Interviewer: The target is a bacterial PIG-L family deacetylase, possibly just one domain of it, and the binder is a nanobody.

Target sequence: MSTILVIAPHPDDETLGCGGTLLRHKDNGDDIHWLIVTEMTVEHGFTQERINNREKEINEVANLYGFDSVSKLGFPTARLDTVPVEKLVQQIGETIHRIRPDIIYLPYPGDIHSDHKFVFESGLSCTKWFRYSYIKRILVYETLSETEFGINPSNIKFTPNVYVDITRYLDQKIEIMKVFKSEMGEYPFPRSDQAIKALSAYRGATSGFPFAESFMLIKEVM

Starting nanobody: QVQLVESGGGLVQPGGSLRLSCAASGFTFKDYRMYWVRQAPGKGPEWLSHMTGSSRSTKYTDSVKGRFTISRDNAKNTLYLQMNSLKPDDTAVYYCVAKYLSDPNENYWGQGTQVTVSS

Here is the predicted structure of the unmutated complex.
């Protein structure tokens, strides 16, 4: 039995990158925890109605996965560049200390959305063995609609070395993603039923499964 | 008008069984994590068991694990506790509690049902 923390810049990133894997963890008797770093606010142009609907969506998704906890840091969405890095590191670190996960999932830092880079860097700062001795594995997930557009010629591409069979969980992943009503669109929109299935099939074909999710393993301590 | 109404309590002999029910109304039942909590005379509350709306997360405290089973029927807005192998130490008022998973300050309590385990 493992204690799992998925760190999501925004609600839905955890499902796009890890939805099948999170369901699989839960079926294996693991405890799963969700850290959401950003929120929508009226101050930054979101209606109260949209904010309220997102809160309901977060709760519904948490129940569908069976998340053992949900932590929300409340930083402004799409504006992590305006947040002092020490504040982001402190709050992520406090959450990690409270949960004491042995496995952490982080977003890929090369994703086109800048919030993913800041969350990755700050999350990784909270993984040194002498401060966070319980962390045994650190994995990085790809995010459909973010990773494939985040091409920087000077960076290494998302190059997965861990593949998780999600064949039994793909349908549930898609149904959970549909709870985030405003995030899904019709193909060829990248967050679509067809695109989610296609990515999973591609990763499956790479790894000998009908459908898979893939990750970059950054560090493992055995 | 949020209501949680427990029923199914009563007097039972040691080794016996009871099934508690908690009927919920006035909120979207499937969105709430549901708990059973008991309070014996002169003691603080003991959080016995809980489950999420999806039933993917089900937990028990050690004192009841293997003897009690939590379940829910989201179509009937009802939470259940099957209590087997009852002991005198299980004598308490049993409460149903609903908590919103993403906002722990939003919670509701039932009025409780008395369970007495005695010869």
């Amino acid at each position: 039995m493992s204690t799992i923390l998925v760190i999501a810049p925004h609600p839905d990133d955890e499902t796009l990158g890890c939805g099948g894997t999170l369901l699989r963890h839960k079926d294996n008797g693991d405890d799963i925890h969700w850290l959401i770093v950003t929120e929508m606010t009226v101050e930054h142009g979101f209606t109260q109605e949209r904010i309220n609907n997102r809160e309901k969506e977060i709760n519904e998704v948490a129940n569908l996965y069976g998340f053992d906890s949900v932590s929300k840091l409340g930083f402004p969405t799409a504006r992590l560049d305006t947040v002092p890095v020490e504040k982001l590191v402190q709050q992520i670190g406090e959450t990690i200390h409270r949960i004491r996960p042995d496995i952490i999932y982080l977003p890929y830092p090369g994703d086109i959305h800048s919030d993913h880079k800041f969350v990755f860097e700050s999350g990784l700062s909270c993984t040194k063995w002498f401060r966070y001795s319980y962390i045994k594995r650190i994995l990085v997930y790809e995010t459909l609609s973010e990773t494939e557009f985040g091409i920087n010629p000077s960076n290494i591409k998302f190059t997965p070395n861990v593949y998780v069979d999600i064949t039994r969980y793909l349908d549930q992943k898609i149904e959970i993603m549909k709870v985030f009503k405003s995030e899904m669109g019709e193909y060829p929109f990248p967050r679509s039923d067809q695109a989610i299935k296609a990515l999973s099939a591609y990763r499956g074909a790479t790894s000998g499964f009908p459908f898979a999710e893939s990750f970059m393993l950054i560090k493992e301590v055995m | 008008q949020v209501q949680l109404v427990e029923s199914g309590g009563g007097l039972v002999q040691p080794g016996g069984s009871l099934r508690l029910s908690c009927a919920a109304s006035g909120f979207t039942f499937k969105d709430y994590r549901m708990y059973w909590v008991r309070q014996a005379p002169g003691k603080g509350p003991e959080w016995l068991s809980h489950m999420t709306g999806s039933s993917r997360s089900t937990k028990y405290t050690d004192s009841v694990k293997g003897r009690f089973t939590i379940s829910r029927d989201n179509a009937k807005n009802t939470l259940y506790l099957q209590m087997n192998s009852l002991k005198p130490d299980d004598t308490a008022v049993y409460y149903c509690v609903a908590k919103y998973l993403s906002d722990p300050n939003e919670n509701y309590w039932g009025q409780g049902t008395q369970v007495t385990v005695s010869s």

Where is the site?

Designer: It centers on the target helix spanning Glu55 to Tyr65 and the loop and strand that follow. Nanobody numbering here is simply sequential. All structures and binding effects are computed estimates, untested by experiment.

Interviewer: Suppose the first trial introduces Tyr100Asn+Leu101Trp into CDR3. What happens to binding?

Designer: Tyr100 rests against target Asn59, while Leu101 hydrogen-bonds to that asparagine through the backbone and contacts target Ala62 and Val70. Binding is predicted to weaken, so the start remains the parent sequence, on which swaps are made. No reliable pose emerges to explain the loss.

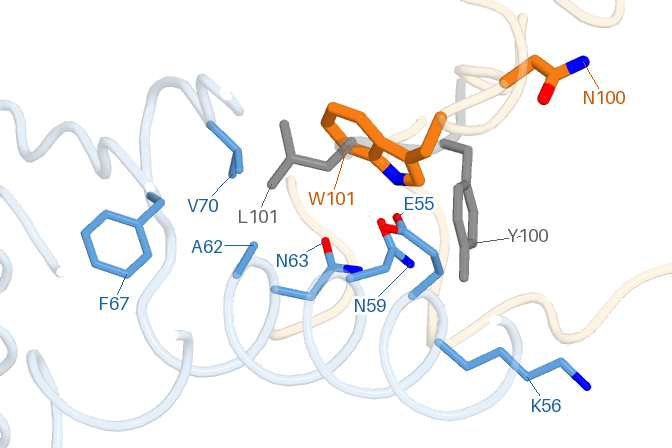
Tyr100Asn+Leu101Trp is overlaid on the parent pose, with old side chains gray, new ones orange, and target residues, including Asn59, Ala62 and Val70, blue. Throughout, dashed lines are the polar contacts of just the one model drawn; the text follows the consensus of the predictions, so the two can differ.

Interviewer: Where does Ser54Asn+Ser102Ala land relative to the parent sequence?

Designer: Ser54 in CDR2 hydrogen-bonds to the backbone of target Asn63 and touches Leu64; Ser102 in CDR3 makes backbone hydrogen bonds to target Asn59 and Lys72. The prediction lands above the parent sequence, so both swaps carry forward. Ala102 keeps its backbone bonds and adds target Ile58, which may suit its methyl group, though neither swap is isolated. Asn54 only grazes the target. Binder Arg56 loses its salt bridge to target Asp27, some CDR2 packing disappears, and binder Asp103 now sits near the like charge of target Glu55.

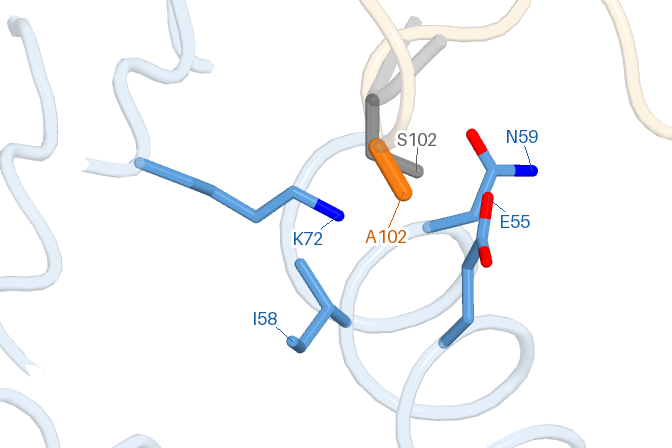
Ser102Ala is shown with target Glu55, Ile58, Asn59 and Lys72.

Interviewer: Explain what Tyr100His+Leu101Tyr does to binding.

Designer: Tyr100 now lies against target Glu55 and Asn59, and Leu101 against target Ala62. The pair is predicted to impair binding severely, leaving no dependable pose to interpret.

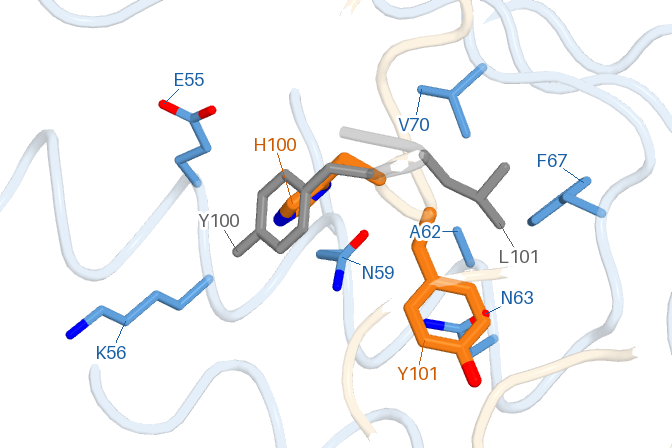
Tyr100His+Leu101Tyr is overlaid on the parent pose beside target Glu55, Asn59 and Ala62.

Interviewer: If the binder carried Ser57Asp+Leu101Phe, would binding get stronger?

Designer: Ser57 in CDR2 just brushes target Lys26, and Leu101 meets target Asn59 and Ala62. No, it is expected to weaken greatly. The binder's placement becomes uncertain, so contacts cannot explain why.

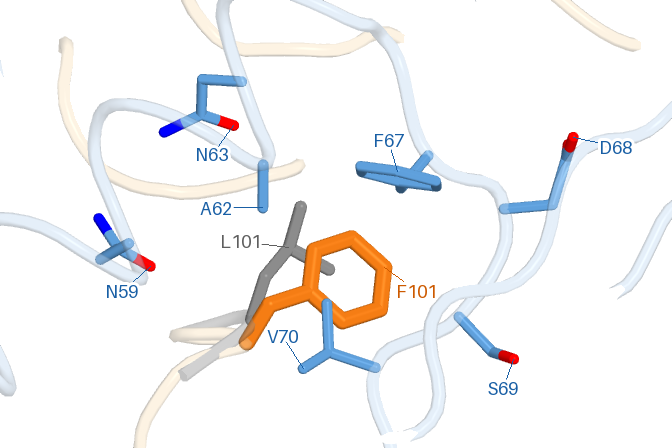
Leu101Phe is shown with target Asn59, Ala62 and Val70.

Interviewer: Tyr100Gln+Leu101His: good idea or bad idea for binding?

Designer: The old pair covers target Glu55, Asn59 and Ala62. Bad idea; predicted binding drops sharply, and no credible pose forms. Two polar replacements may pack less well along the helix.

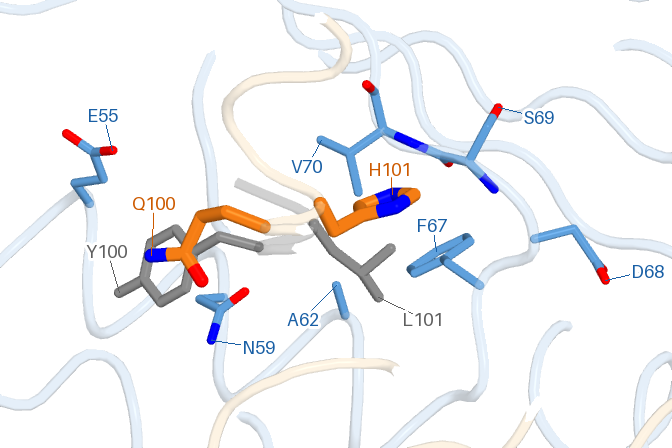
Tyr100Gln+Leu101His is overlaid on the parent pose beside target Glu55, Asn59, Ala62 and Val70.

Interviewer: Does Arg33Glu+Leu101Val push affinity up or down?

Designer: Arg33 in CDR1 hydrogen-bonds to the backbone of target Phe67, and Leu101 sits on target Ala62. Computed affinity goes far down, with no settled pose. Glutamate cannot donate that hydrogen bond and valine has less reach, so either could contribute.

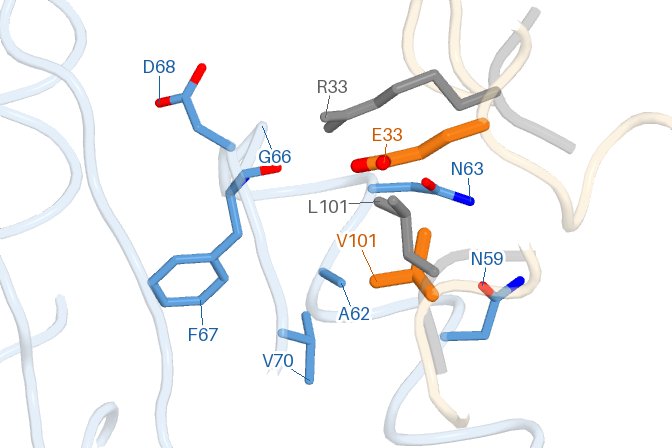
Arg33Glu+Leu101Val is shown with target Ala62, Phe67 and Asp68.

Interviewer: Suppose the binder takes Leu101Phe alone. What happens?

Designer: It replaces the same leucine beside target Asn59 and Ala62. Modeled binding weakens a great deal, and no trustworthy pose remains. This swap is enough by itself, suggesting that the spot fits leucine's shape and that hydrophobicity is insufficient.

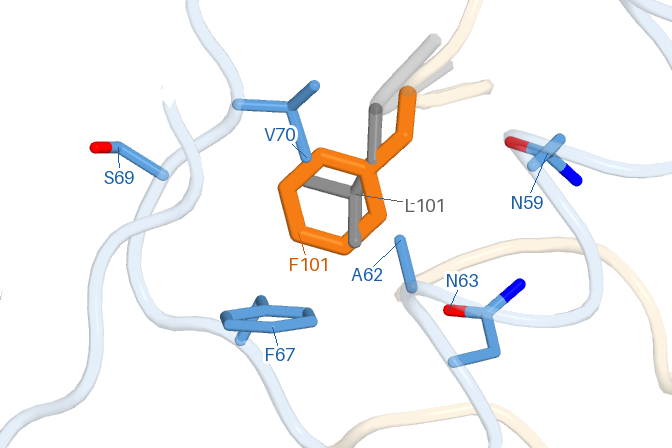
Leu101Phe is shown with target Ala62, Phe67 and Val70.

Interviewer: Where does Asn54Leu+Tyr100Leu land?

Designer: Asn54 skims target Asn63 and Leu64, while Tyr100 leans on target Glu55 and Asn59. The prediction lands far below the parent sequence. The pose is unresolved, and the two effects cannot be separated.

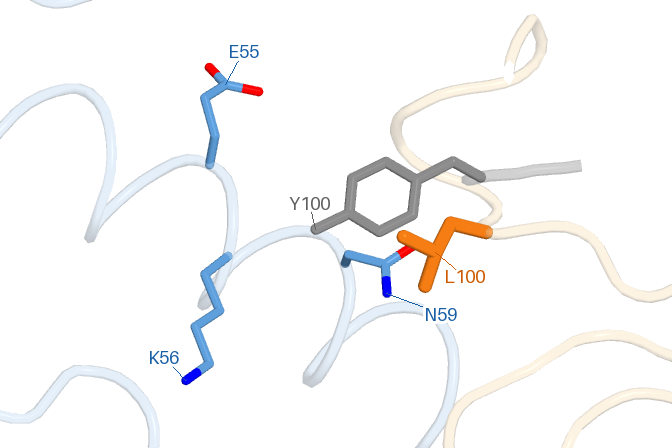
Tyr100Leu is shown with target Glu55, Lys56 and Asn59.

Interviewer: Explain what Tyr100Gln does by itself.

Designer: It removes the ring lying along target Glu55 and Asn59. That greatly impairs predicted binding and leaves no reliable pose. A broad aromatic face may be what this helix needs, which would fit the earlier variants carrying the smaller asparagine, histidine or leucine.

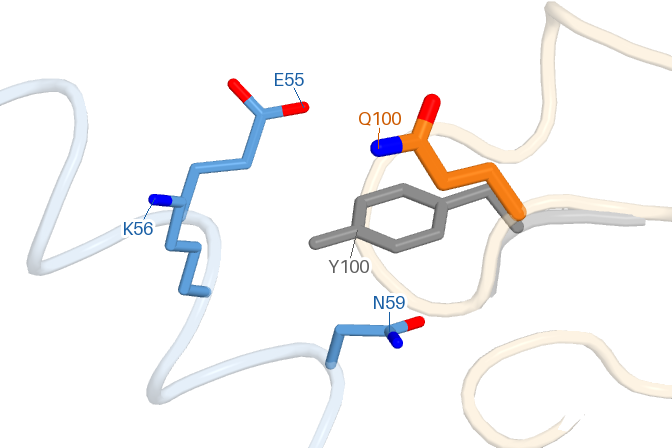
Tyr100Gln is overlaid on the parent pose beside target Glu55, Lys56 and Asn59.

Interviewer: Would binding get stronger with Gly53Phe+Tyr100Arg?

Designer: Gly53 in CDR2 lightly contacts target Asn63, and Tyr100 still covers target Glu55 and Asn59. No, it is predicted to become much weaker, with no clear placement. Arginine could in principle pair with Glu55, but losing the ring or crowding the glycine's position may outweigh that.

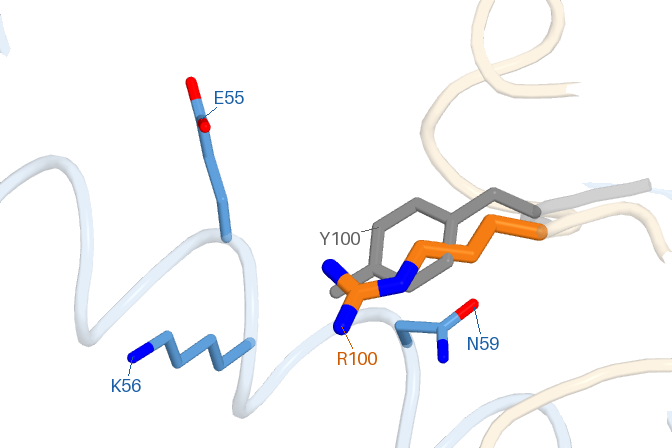
Tyr100Arg is shown with target Glu55, Lys56 and Asn59.

Interviewer: Is Arg33Asn+Ala102Thr a good or bad idea?

Designer: Arg33 reaches the backbone of target Phe67, and Ala102 nestles against target Ile58 and Asn59. Bad idea; computed binding falls steeply, without a convincing pose. Asparagine may be too short for that bond, or branched threonine too bulky for alanine's place.

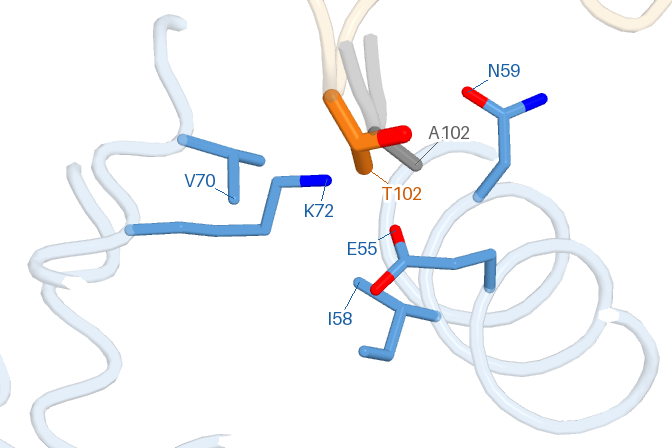
Ala102Thr is shown with target Ile58, Asn59 and Lys72.

Interviewer: Which way does Ser57Tyr move affinity?

Designer: Ser57 makes only glancing contact with target Lys26. Predicted affinity goes far up, and the swap joins the parent sequence. Tyr57 lies against target Lys26, Tyr65 and Gly66. Its ring probably covers surface beyond the reach of serine or the earlier aspartate, helped by glycine's lack of a side chain.

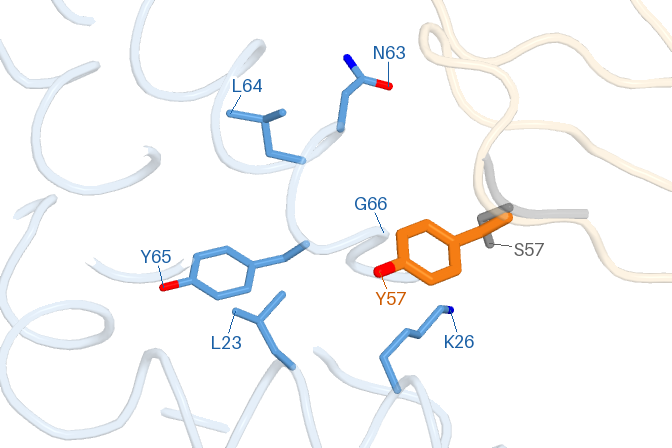
Ser57Tyr is shown with target Lys26, Tyr65 and Gly66.

Interviewer: Suppose Thr52Gln comes next. What happens to binding?

Designer: Thr52 in CDR2 grazes target Asn63 and Gly66. Little change is predicted, so threonine stays. Gln52 settles against Gly66, but binder Gly53 loses its backbone hydrogen bond to target Asn63, perhaps canceling the gain.

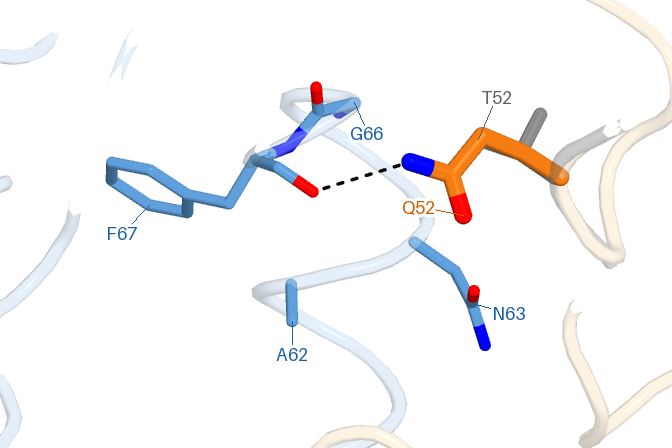
Thr52Gln is shown with target Asn63 and Gly66.

Interviewer: How does Arg33Gln+Asp103Asn compare with the parent sequence?

Designer: Arg33 now bonds to the backbone of target Phe67 and Asp68, while Asp103 in CDR3 sits near target Glu55. The prediction comes out higher, and both swaps carry forward. Gln33 keeps the Phe67 bond, Asn103 rests against Glu55, and binder Leu101 regains target Val70. Relief of charge repulsion is a plausible reason, though neither swap is tried alone.

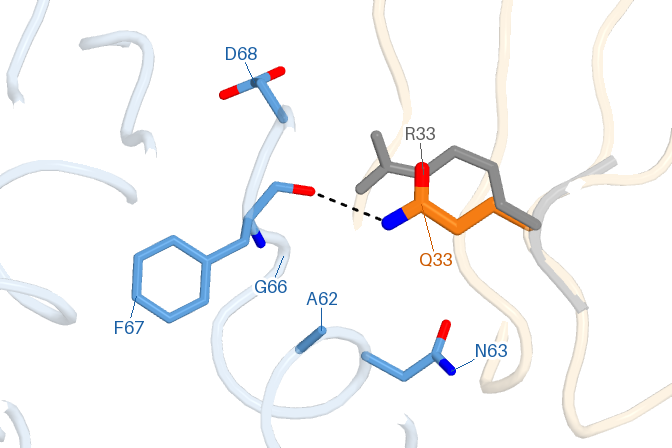
Arg33Gln is shown with target Phe67 and Asp68.

Interviewer: Explain the effect of Tyr57Ser+Asn103Asp.

Designer: Tyr57 covers target Lys26, Tyr65 and Gly66, and Asn103 touches target Glu55. Reverting both severely impairs predicted binding. Ser57 scarcely reaches Lys26 and Gly66, and Asp103 again faces a like charge. Binder His50 gains a hydrogen bond to target Asp68 and binder Thr52 meets target Gly66, but these apparently cannot compensate.

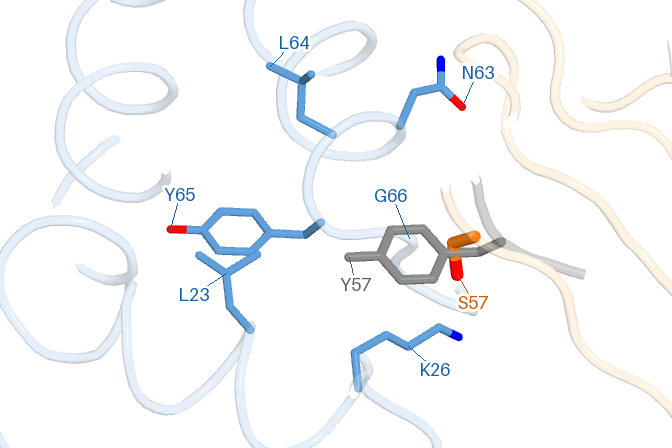
Tyr57Ser is shown with target Lys26, Tyr65 and Gly66.

Interviewer: If the binder carried Ser55Gly+Asn105Asp, would it bind more strongly?

Designer: Neither Ser55 in CDR2 nor Asn105 in CDR3 consistently touches the target. No, binding is expected to stay about the same, so the parent sequence stands. The replacements make no lasting contact either, which probably explains it.

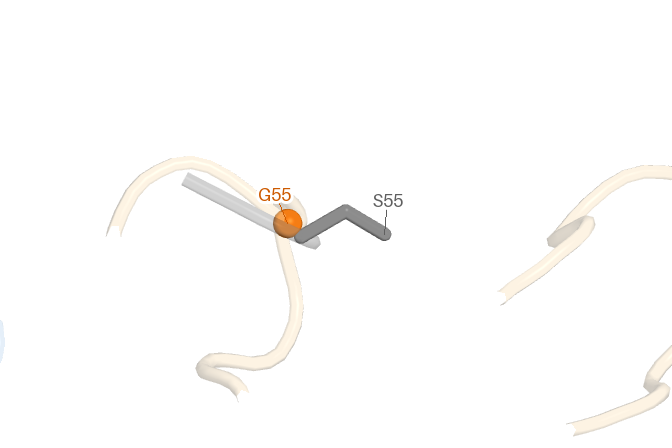
Ser55Gly is shown with no target residue near enough to draw.

Interviewer: Which design is best overall?

Designer: The one carrying Arg33Gln+Ser54Asn+Ser57Tyr+Ser102Ala+Asp103Asn. It is predicted to bind far better than the start, with a confidently modeled interface.

Final nanobody: QVQLVESGGGLVQPGGSLRLSCAASGFTFKDYQMYWVRQAPGKGPEWLSHMTGNSRYTKYTDSVKGRFTISRDNAKNTLYLQMNSLKPDDTAVYYCVAKYLANPNENYWGQGTQVTVSS

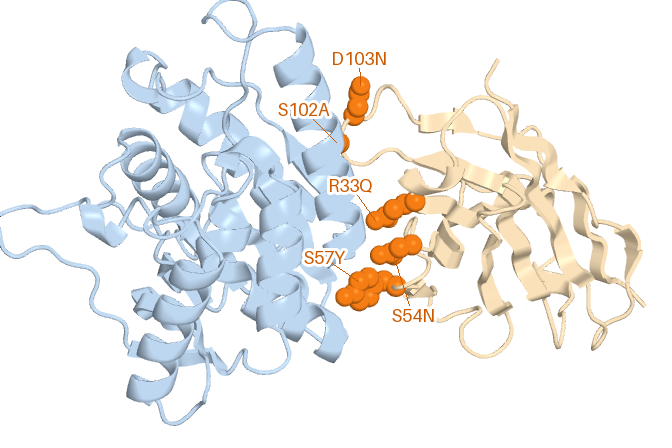
The final complex shows the target in pale blue and the binder in pale orange, with side chains that differ from the start as orange spheres.

Interviewer: What does this target want from a binder?

Designer: The predictions favor a closely fitted CDR3 around target Asn59: aromatic Tyr100, aliphatic Leu101 and small Ala102, with backbone hydrogen bonds to target Asn59 and Lys72. They also favor a large ring at binder position 57, over target Lys26, Tyr65 and Gly66. Less certainly, they prefer a neutral residue at binder position 103 and a hydrogen-bond donor at 33 long enough to reach target Phe67. They argue against negative charge beside target Glu55, shrinking binder Tyr57, and replacing binder Tyr100 or Leu101, since every variant that alters either of those two loses predicted binding.